The target was small ribosomal subunit protein uS10 from Dictyostelium discoideum.

Target sequence: MSMNPIKKTEETVAAPAVNKISITLTSRNPKSLEKVCADIITLAKNKKVKAKGPIRIPNKVLKITTRKSPCGEGTNTWDRFEMRIHKRVIHILSTQDFVKEMNTISIEAGVDVEVIMDKKEAKN

Starting antibody Fv, with heavy (HC) and light (LC) chains each numbered sequentially: VH: EVQLVQSGAEVKKPGESLKISCKGSGYSFTKDYIAWVRQMPGKGLEWMGMIDPDSGYTRYSPSFQGQVTISADKSITTAYLQWSSLKASDTAMYYCARIKKLILKEEWYWGQGTLVTVSS VL: DIVMTQTPLSSPVTLGQPASISCRSSQSFLLNFGPNRVSWLQQRPGQPPRLLIYKVSIRASGVPDRFSGSGAGTDFTLKISRVEAEDVGVYYCMQEYLELFTFGGGTKVEIK

Predicted structure:
């Protein structure tokens, strides 16, 4: 029963050219990150699109060498500091129509977003 | 139409203060970063810093930290670049830019530039 | 601090011929958390800069398909497949990392 009538076709063809959309969000600010994630999930729910996440990826701590920039200090010295990078992933299974709708979401300052779209063949 | 209109050219003497402006129109001013870029005569572009007009959050390039002040007044949709004491080396063209980040694309919009000349 | 080194400084090109501009970052910021954020700007004579390419290879709105970007790690390239008269100007690479932006020194493209 590799090719089948309505039910199998409906599940596998419910979205011809269905895209697996992987959205990776990173930020130093966890509040801004969660707000953008919530906006994406809310849009997916409103459009009845299947979404998984946000999946928390373990925080990464970065060591950065830069000039010291304390407010009011006035010292031009090099300093080394650590920062925490928060990461979330959202997976969406949808058509290009939903992709266009995602452009209505503004990304808050400090949030970096990467979108990868892969086609999902019917009947995997 | 999205526009960024900068204040007019300035001629100043060393030691004077200056505040130049960048007025945005045709979009929601508080949703996007506003950045400032310097271009000294005959030289390349230099990133000075940026501001989130909604929160007031600023980020400066290390070379400009403490040298200038970036601010915004969201009630009149205007960002500012300010010096407390100008130097001759501040002679340059200054551009503002709006950085609009969406999930799937980025759009950048630029002001026309403000020429600042500092000479004795 | 990141340093972006651009080559060549000047690229005289015959109309209709390709041009290639290189940019090297002093550091790679390819992290599991986000994309490599290298952009290319065009500045025509007497005009403000204009975004051509962002995220290494994505053309900005309204940019002709003769412009293409590529690269990975620390090495990035802007190519113009067939240079037109309107392409005269200075091209800058730029790297963004954690809201810190660094320009390359610029490459002047001119018709010879």
């Amino acid at each position: 029963m590799s090719m089948n009538p309505i039910k199998k076709t409906e599940e596998t063809v419910a979205a011809p050219a269905v895209n697996k959309i992987s959205i990776t969000l990173t930020s130093r600010n966890p509040k801004s990150l969660e707000k953008v994630c919530a906006d994406i999930i809310t849009l997916a729910k409103n459009k009845k699109v299947k979404a998984k996440g946000p999946i928390r990826i373990p925080n990464k701590v970065l060591k950065i060498t830069t000039r010291k920039s304390p407010c009011g200090e006035g010292t031009n010295t090099w300093d080394r500091f650590e920062m925490r990078i928060h990461k979330r992933v959202i997976h969406i299974l949808s058509t290009q129509d939903f992709v266009k709708e995602m452009n209505t979401i503004s990304i808050e300052a400090g949030v970096d977003v990467e979108v990868i779209m892969d086609k999902k063949e019917a009947k995997n | 139409e999205v526009q960024l209109v900068q204040s007019g050219a300035e001629v100043k003497k060393p030691g004077e203060s200056l505040k130049i402006s960048c007025k945005g129109s045709g979009y929601s001013f508080t949703k996007d970063y506003i950045a400032w870029v310097r271009q000294m005569p005959g030289k390349g572009l230099e990133w000075m810093g940026m501001i989130d007009p909604d929160s007031g959050y600023t980020r400066y390039s290390p070379s400009f930290q403490g040298q200038v002040t970036i601010s915004a007044d969201k009630s009149i949709t205007t960002a500012y670049l300010q010096w407390s004491s100008l130097k001759a080396s501040d002679t340059a063209m200054y551009y503002c830019a709006r950085i609009k980040k969406l999930i799937l694309k980025e759009e950048w919009y630029w002001g026309q530039g403000t020429l600042v000349t500092v000479s004795s | 601090d990141i340093v972006m080194t651009q080559t060549p400084l000047s690229s005289p090109v015959t109309l209709g011929q390709p041009a290639s501009i290189s940019c090297r970052s002093s550091q790679s910021f390819l992290l599991n958390f986000g994309p490599n954020r290298v952009s290319w700007l065009q500045q025509r004579p007497g005009q403000p800069p204009r975004l051509l390419i962002y995220k290494v290879s994505i053309r900005a709105s309204g940019v002709p398909d003769r412009f293409s970007g590529s690269g990975a790690g620390t090495d990035f390239t802007l190519k113009i497949s067939r240079v037109e008269a309107e392409d005269v100007g200075v091209y800058y690479c730029m790297q963004e990392y954690l809201e810190l932006f660094t320009f390359g020194g610029g490459t002047k493209v001119e018709i010879k």

All structures and binding changes were computed predictions, not laboratory measurements.

## Variant 1

LC P35R replaced a CDR-L1 proline that rested against target D112 and E114. In the predictions, the change appeared to boost binding. The arginine formed salt bridges with both residues, suggesting that this acidic patch favored a positive partner. This variant became the reference, the best design so far and the basis for further changes.

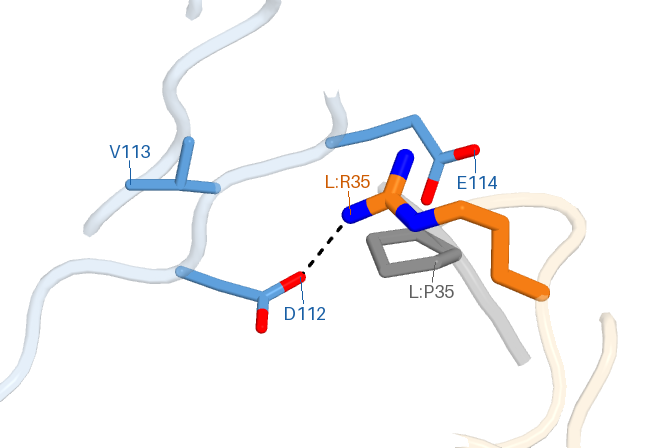
LC P35R near target D112, V113 and E114, with the old side chain gray, the new one orange and target residues blue. In every panel, a dashed line is a polar contact in that particular model; some don't hold up in repeat predictions, and the text doesn't count them.

## Variant 2

In HC K31R + HC Y33W + LC N32P, the original lysine grazed target S106 to E108, the tyrosine touched A109, and the asparagine grazed K60. The combination made for a better predicted binder and became the reference. The tryptophan retained target A109, the arginine brushed T104 and S106, and the proline settled against K60 and I85. That added packing may have helped, although no change was isolated.

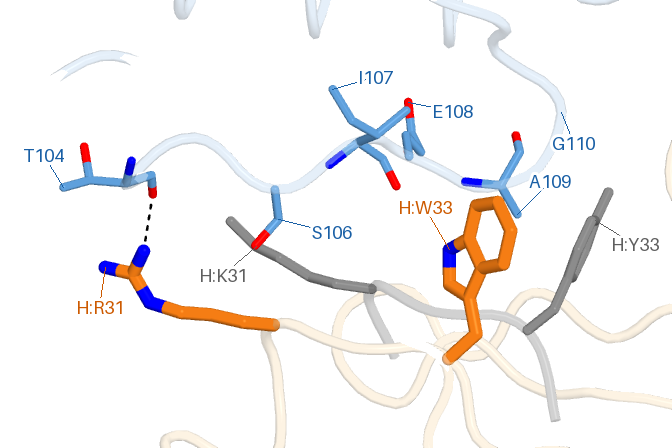
HC Y33W + HC K31R beside target T104 and S106 to G110.

## Variant 3

HC K101I + LC R35Q + LC E99Y altered residues that respectively hydrogen-bonded to the target I107 backbone, touched E114 and bonded to the G110 backbone. The set was notable for severely impairing predicted binding. No reliable pose emerged, leaving the cause unresolved among the three changes.

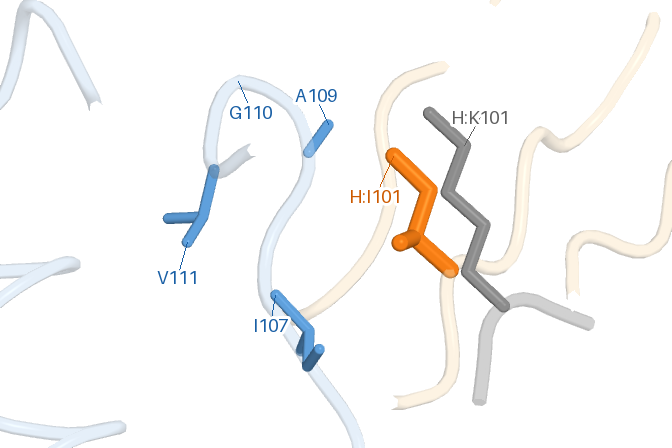
HC K101I with target I107, A109, G110 and V111.

## Variant 4

LC P32Y + LC L98W + LC E99W put aromatics where the proline had met target K60 and I85, the leucine R28 and M83, and the glutamate G110. In the model, this appeared to compromise binding. The tyrosine met target D112, and the tryptophans lay against S27, R28, A109 and G110. The pose shifted and HC I103 lost target I107 and V113, possibly because the added bulk displaced the binder.

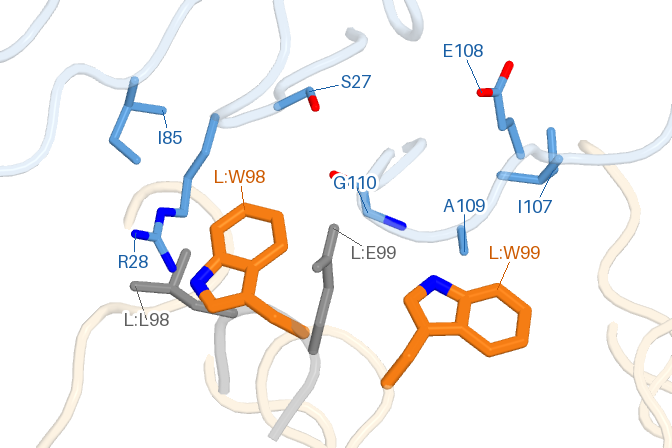
LC L98W + LC E99W near target S27, R28, A109 and G110.

## Variant 5

HC D52R + HC K101R replaced an aspartate with no stable contact and a lysine paired backbone to backbone with target I107. The pair made for a better predicted binder and became the reference. HC R101 kept that pairing, while HC R52 bonded to the target I107 backbone and touched E108 and A109. HC R31 also gained a salt bridge to target E108. A longer, positive side chain at HC 52 plausibly suited this acidic neighborhood, but neither change was tested alone.

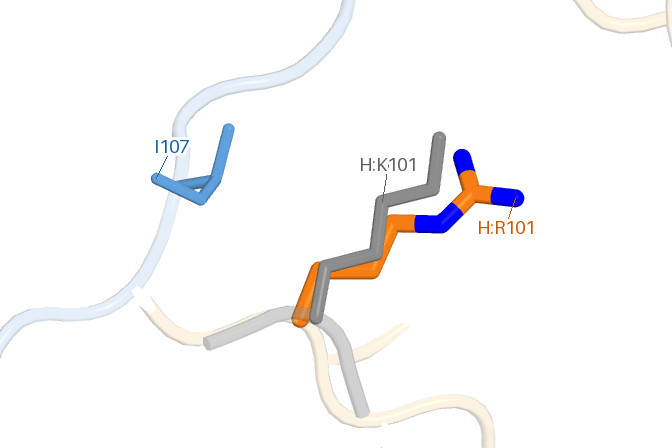
HC K101R beside target I107.

## Variant 6

LC K55I + LC E99Q changed a lysine linked to target D112 and the V113 backbone, and a glutamate linked to R28 and the G110 backbone. The pair probably impaired predicted binding. The isoleucine made no lasting contact, and the glutamine only brushed target A109 and G110. Losing both salt bridges may have been costly, even though LC R35 took over the lysine's partners.

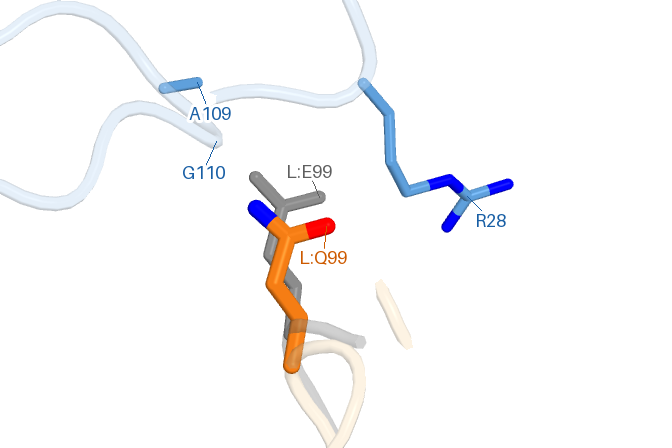
LC E99Q with target R28, A109 and G110.

## Variant 7

HC L104I altered a CDR-H3 leucine nestled against target V99, M102, N103 and V115. Computationally, the change appeared neutral and was not kept. Isoleucine retained all but target M102, suggesting that this largely hydrophobic surface accepted either shape.

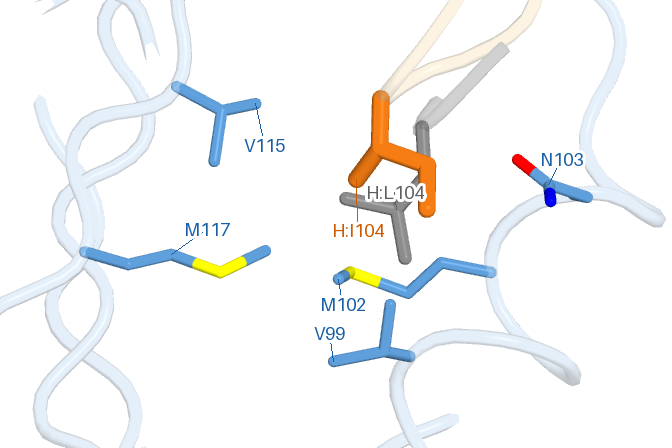
HC L104I among target V99, M102, N103, V115 and M117.

## Variant 8

HC I103V shortened a CDR-H3 side chain lying against target I40, I105 and V113. It made for an essentially unchanged predicted binder, and the reference stood. Valine instead touched target M102 and made a backbone hydrogen bond to N103, which may have offset the lost packing.

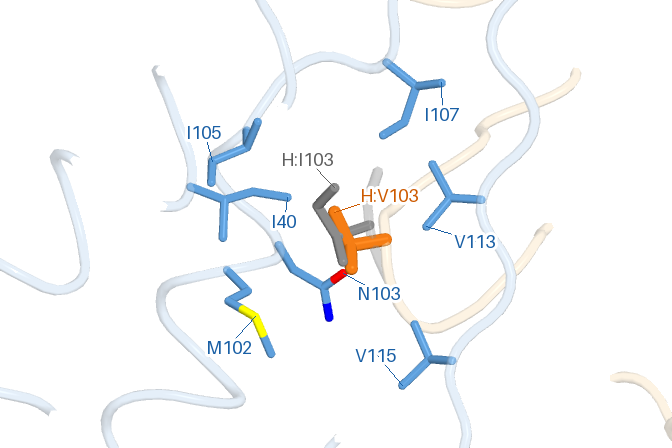
HC I103V near target I40, M102, N103, I105 and V113.

## Variant 9

LC P32I replaced the proline seated against target K60, L62 and I85. The change merited attention because it greatly impaired predicted binding. Isoleucine held no stable contact, LC F29 and LC L30 met target I64, and HC R52 and HC R101 lost packing. Proline's rigid backbone may have kept CDR-L1 in a shape that positioned the wider interface.

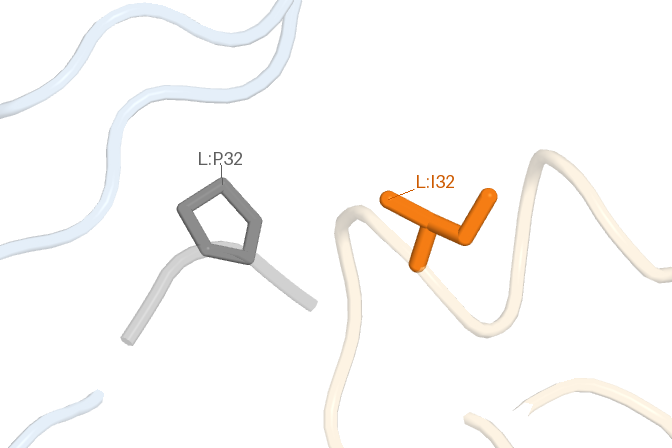
LC P32I, with the old binder overlaid on the new pose and no target residue near enough to draw.

## Variant 10

In HC R31T + HC L102N + LC Y97F, the arginine had engaged target S106 and E108, the leucine had touched N103, and the tyrosine had grazed L62. The modelled effect appeared neutral, and the set was dropped. The asparagine hydrogen-bonded to target S106 and the N103 backbone, while the other two new residues stayed out of steady contact. These bonds may have balanced losses at HC 31 and HC 52.

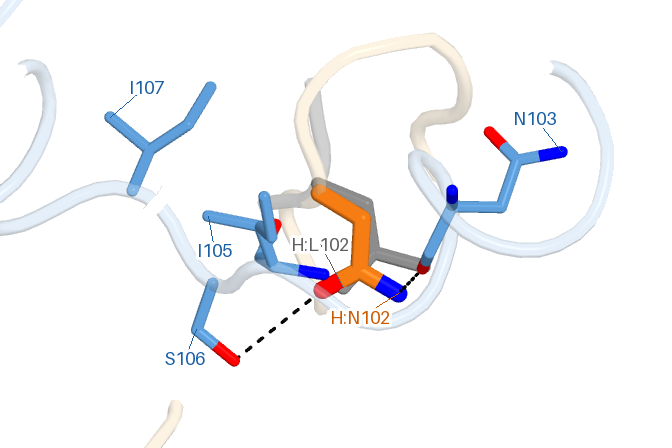
HC L102N with target N103, I105, S106 and I107.

## Variant 11

HC D54K + HC K100Q + LC F33Y changed two residues without persistent contacts and a phenylalanine lying on target T26, K60, I85 and K87. Together they made for a comparable predicted binder, leaving the reference in place. The tyrosine added target I57 and a hydrogen bond to the P58 backbone. However, HC K54 sat near the like-charged target K35 and HC R31 lost its salt bridge, so opposing effects may have cancelled.

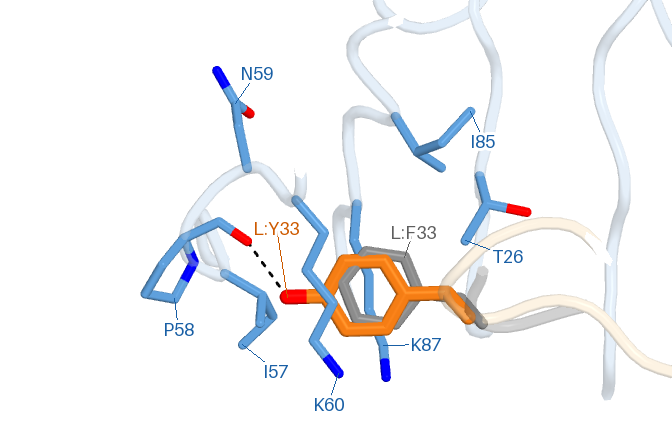
LC F33Y among target T26, I57, P58, K60, I85 and K87.

## Variant 12

HC L102H replaced the CDR-H3 leucine resting on target N103. It did not appreciably move predicted binding and was not retained. Histidine kept that contact and bonded to the backbones of target N103 and I105. The new bonds may have only repaid the cost of removing water from polar groups.

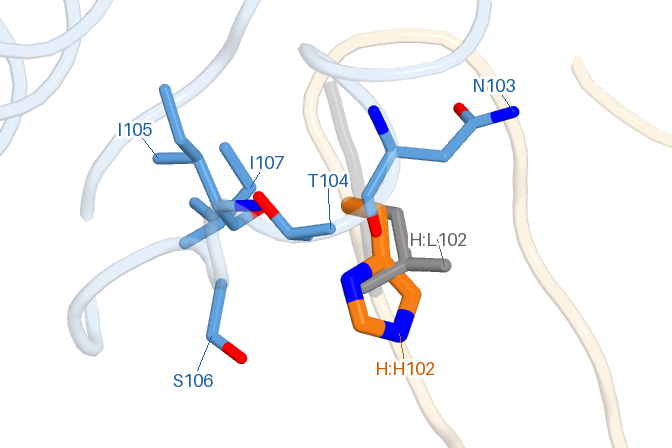
HC L102H alongside target N103 to I107.

## Variant 13

HC I103F enlarged the residue that touched target I40, I105 and V113 and paired with the I105 backbone. In the predictions, it appeared to compromise binding. Phenylalanine reached target V99, M102, N103, I107 and V115 and kept V113, but lost I40 and I105. Since valine was tolerated, the ring was possibly too bulky for the original site.

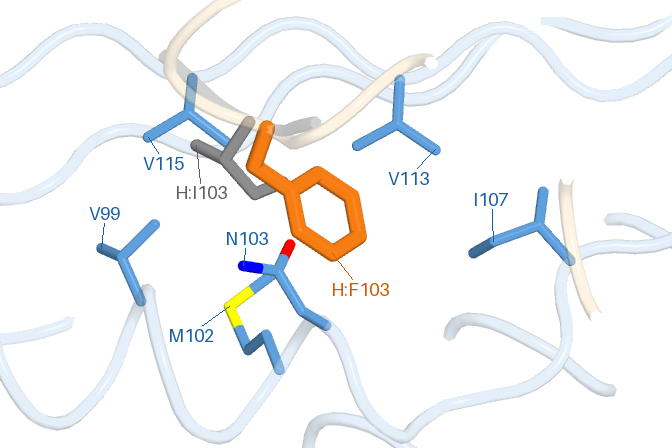
HC I103F near target V99, M102, N103, I107, V113 and V115, with the old binder overlaid on the new pose.

## Variant 14

In HC W33I + LC F33E + LC E99D, the tryptophan had touched target A109, the phenylalanine the patch around I85, and the glutamate R28 and G110. The combination made for a far worse predicted binder. The isoleucine and aspartate had no stable partners, and LC E33 kept target T26 but lay against acidic D112. Charge repulsion, lost aromatic packing and aspartate's shorter reach could each have contributed.

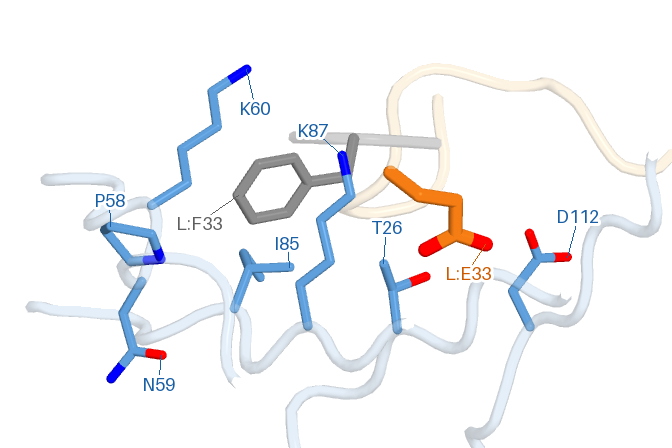
LC F33E with target T26, K60, I85, K87 and D112.

## Variant 15

LC F33Y, this time alone, added a hydroxyl to the ring contacting target T26, K60, I85 and K87. It was of interest because it slightly improved predicted binding, and it became the reference. Tyrosine preserved those contacts, reached target I57 and hydrogen-bonded to the P58 backbone. The hydroxyl apparently supplied a polar anchor without disturbing the ring's packing.

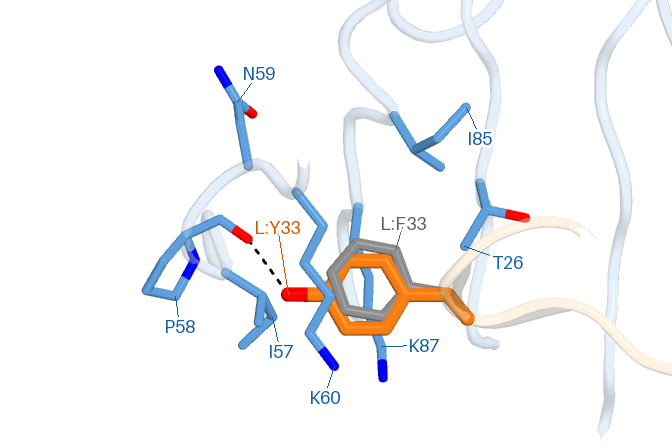
LC F33Y beside target T26, I57 to K60, I85 and K87.

## Variant 16

HC W33I + HC K105N replaced residues resting on target A109 and N103, respectively. In the model, the pair appeared neutral and was not adopted. The asparagine hydrogen-bonded to target N103, perhaps compensating for lost contacts with A109 and the I107 backbone. This tolerance suggested that the LC changes mattered more in variant 14.

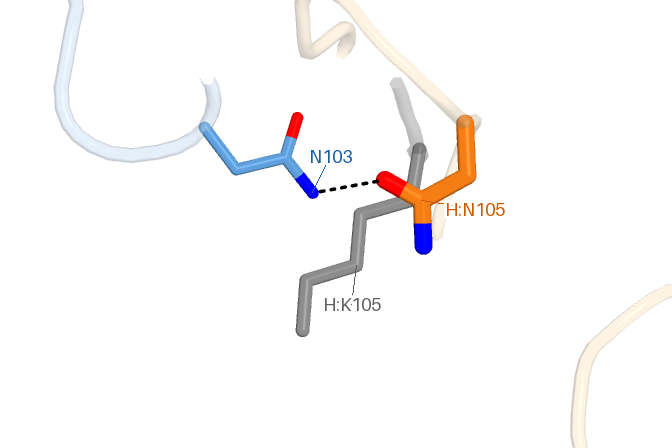
HC K105N beside target N103.

## Variant 17

LC K55L removed the CDR-L2 amine that bonded to the target V113 backbone. It made for a similar predicted binder, so the lysine stayed. Leucine found no steady partner, but LC R35 gave up its salt bridge with target E114 to engage D112 and V113, apparently filling in. By inference, LC E99Q was the likelier liability in variant 6.

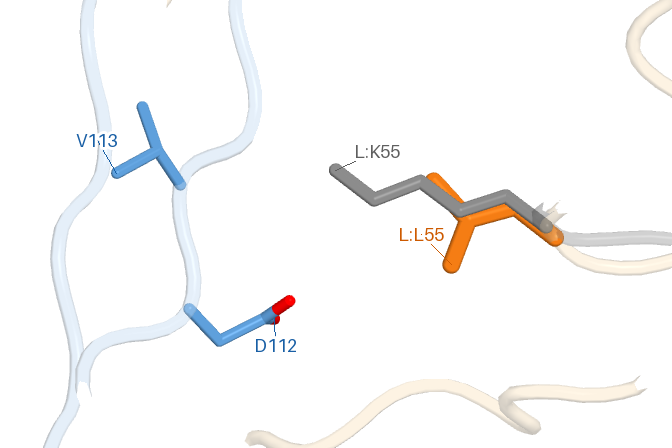
LC K55L with target D112 and V113.

## Variant 18

In HC I103R + HC K105Y + LC Y33D, the isoleucine had contacted target I40, M102, I105 and V113, the lysine N103, and the tyrosine the patch around I57 and I85. The set sharply impaired predicted binding. No dependable pose was obtained, so contacts could not explain the result, although placing charges at two packing sites was a plausible cause.

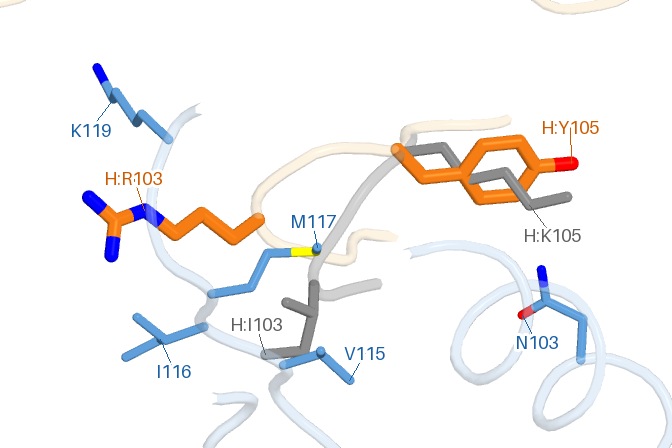
HC I103R + HC K105Y near target N103, V115, I116, M117 and K119, with the old binder overlaid on the new pose.

## Final design and target preferences

The best design was variant 15, carrying HC K31R + HC Y33W + HC D52R + HC K101R + LC N32P + LC F33Y + LC P35R. It was predicted to bind far better than the start, with moderate confidence in the interface.

Final sequence: VH: EVQLVQSGAEVKKPGESLKISCKGSGYSFTRDWIAWVRQMPGKGLEWMGMIRPDSGYTRYSPSFQGQVTISADKSITTAYLQWSSLKASDTAMYYCARIKRLILKEEWYWGQGTLVTVSS VL: DIVMTQTPLSSPVTLGQPASISCRSSQSFLLPYGRNRVSWLQQRPGQPPRLLIYKVSIRASGVPDRFSGSGAGTDFTLKISRVEAEDVGVYYCMQEYLELFTFGGGTKVEIK

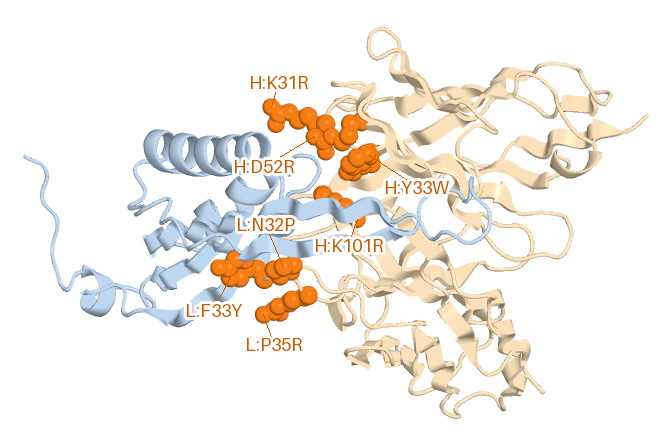
The final complex, with the target pale blue, the binder pale orange and side chains differing from the start as orange spheres.

The predictions favored two packing anchors. In CDR-H3, aliphatic side chains at HC 103 and HC 104 covered the target's hydrophobic surface of I40, V99, M102, I105, V113 and V115. In CDR-L1, proline at LC 32 and an aromatic at LC 33, with tyrosine slightly preferred, covered the patch around target K60 and I85.

Around these anchors, the favored designs matched the target's charges: arginines at LC 35 and LC 37 faced target E114 and D112, arginine at HC 52 faced target E108, and glutamate at LC 99 faced target R28. HC 102 and LC 55 tolerated substitution, and extra hydrogen bonds did not reliably improve predicted binding. The predictions argued against phenylalanine at HC 103 and isoleucine at LC 32. On evidence from combined changes only, they also disfavored charged residues at HC 103 or LC 33, bulky aromatics at LC 98 and LC 99, and loss of the LC 99 glutamate.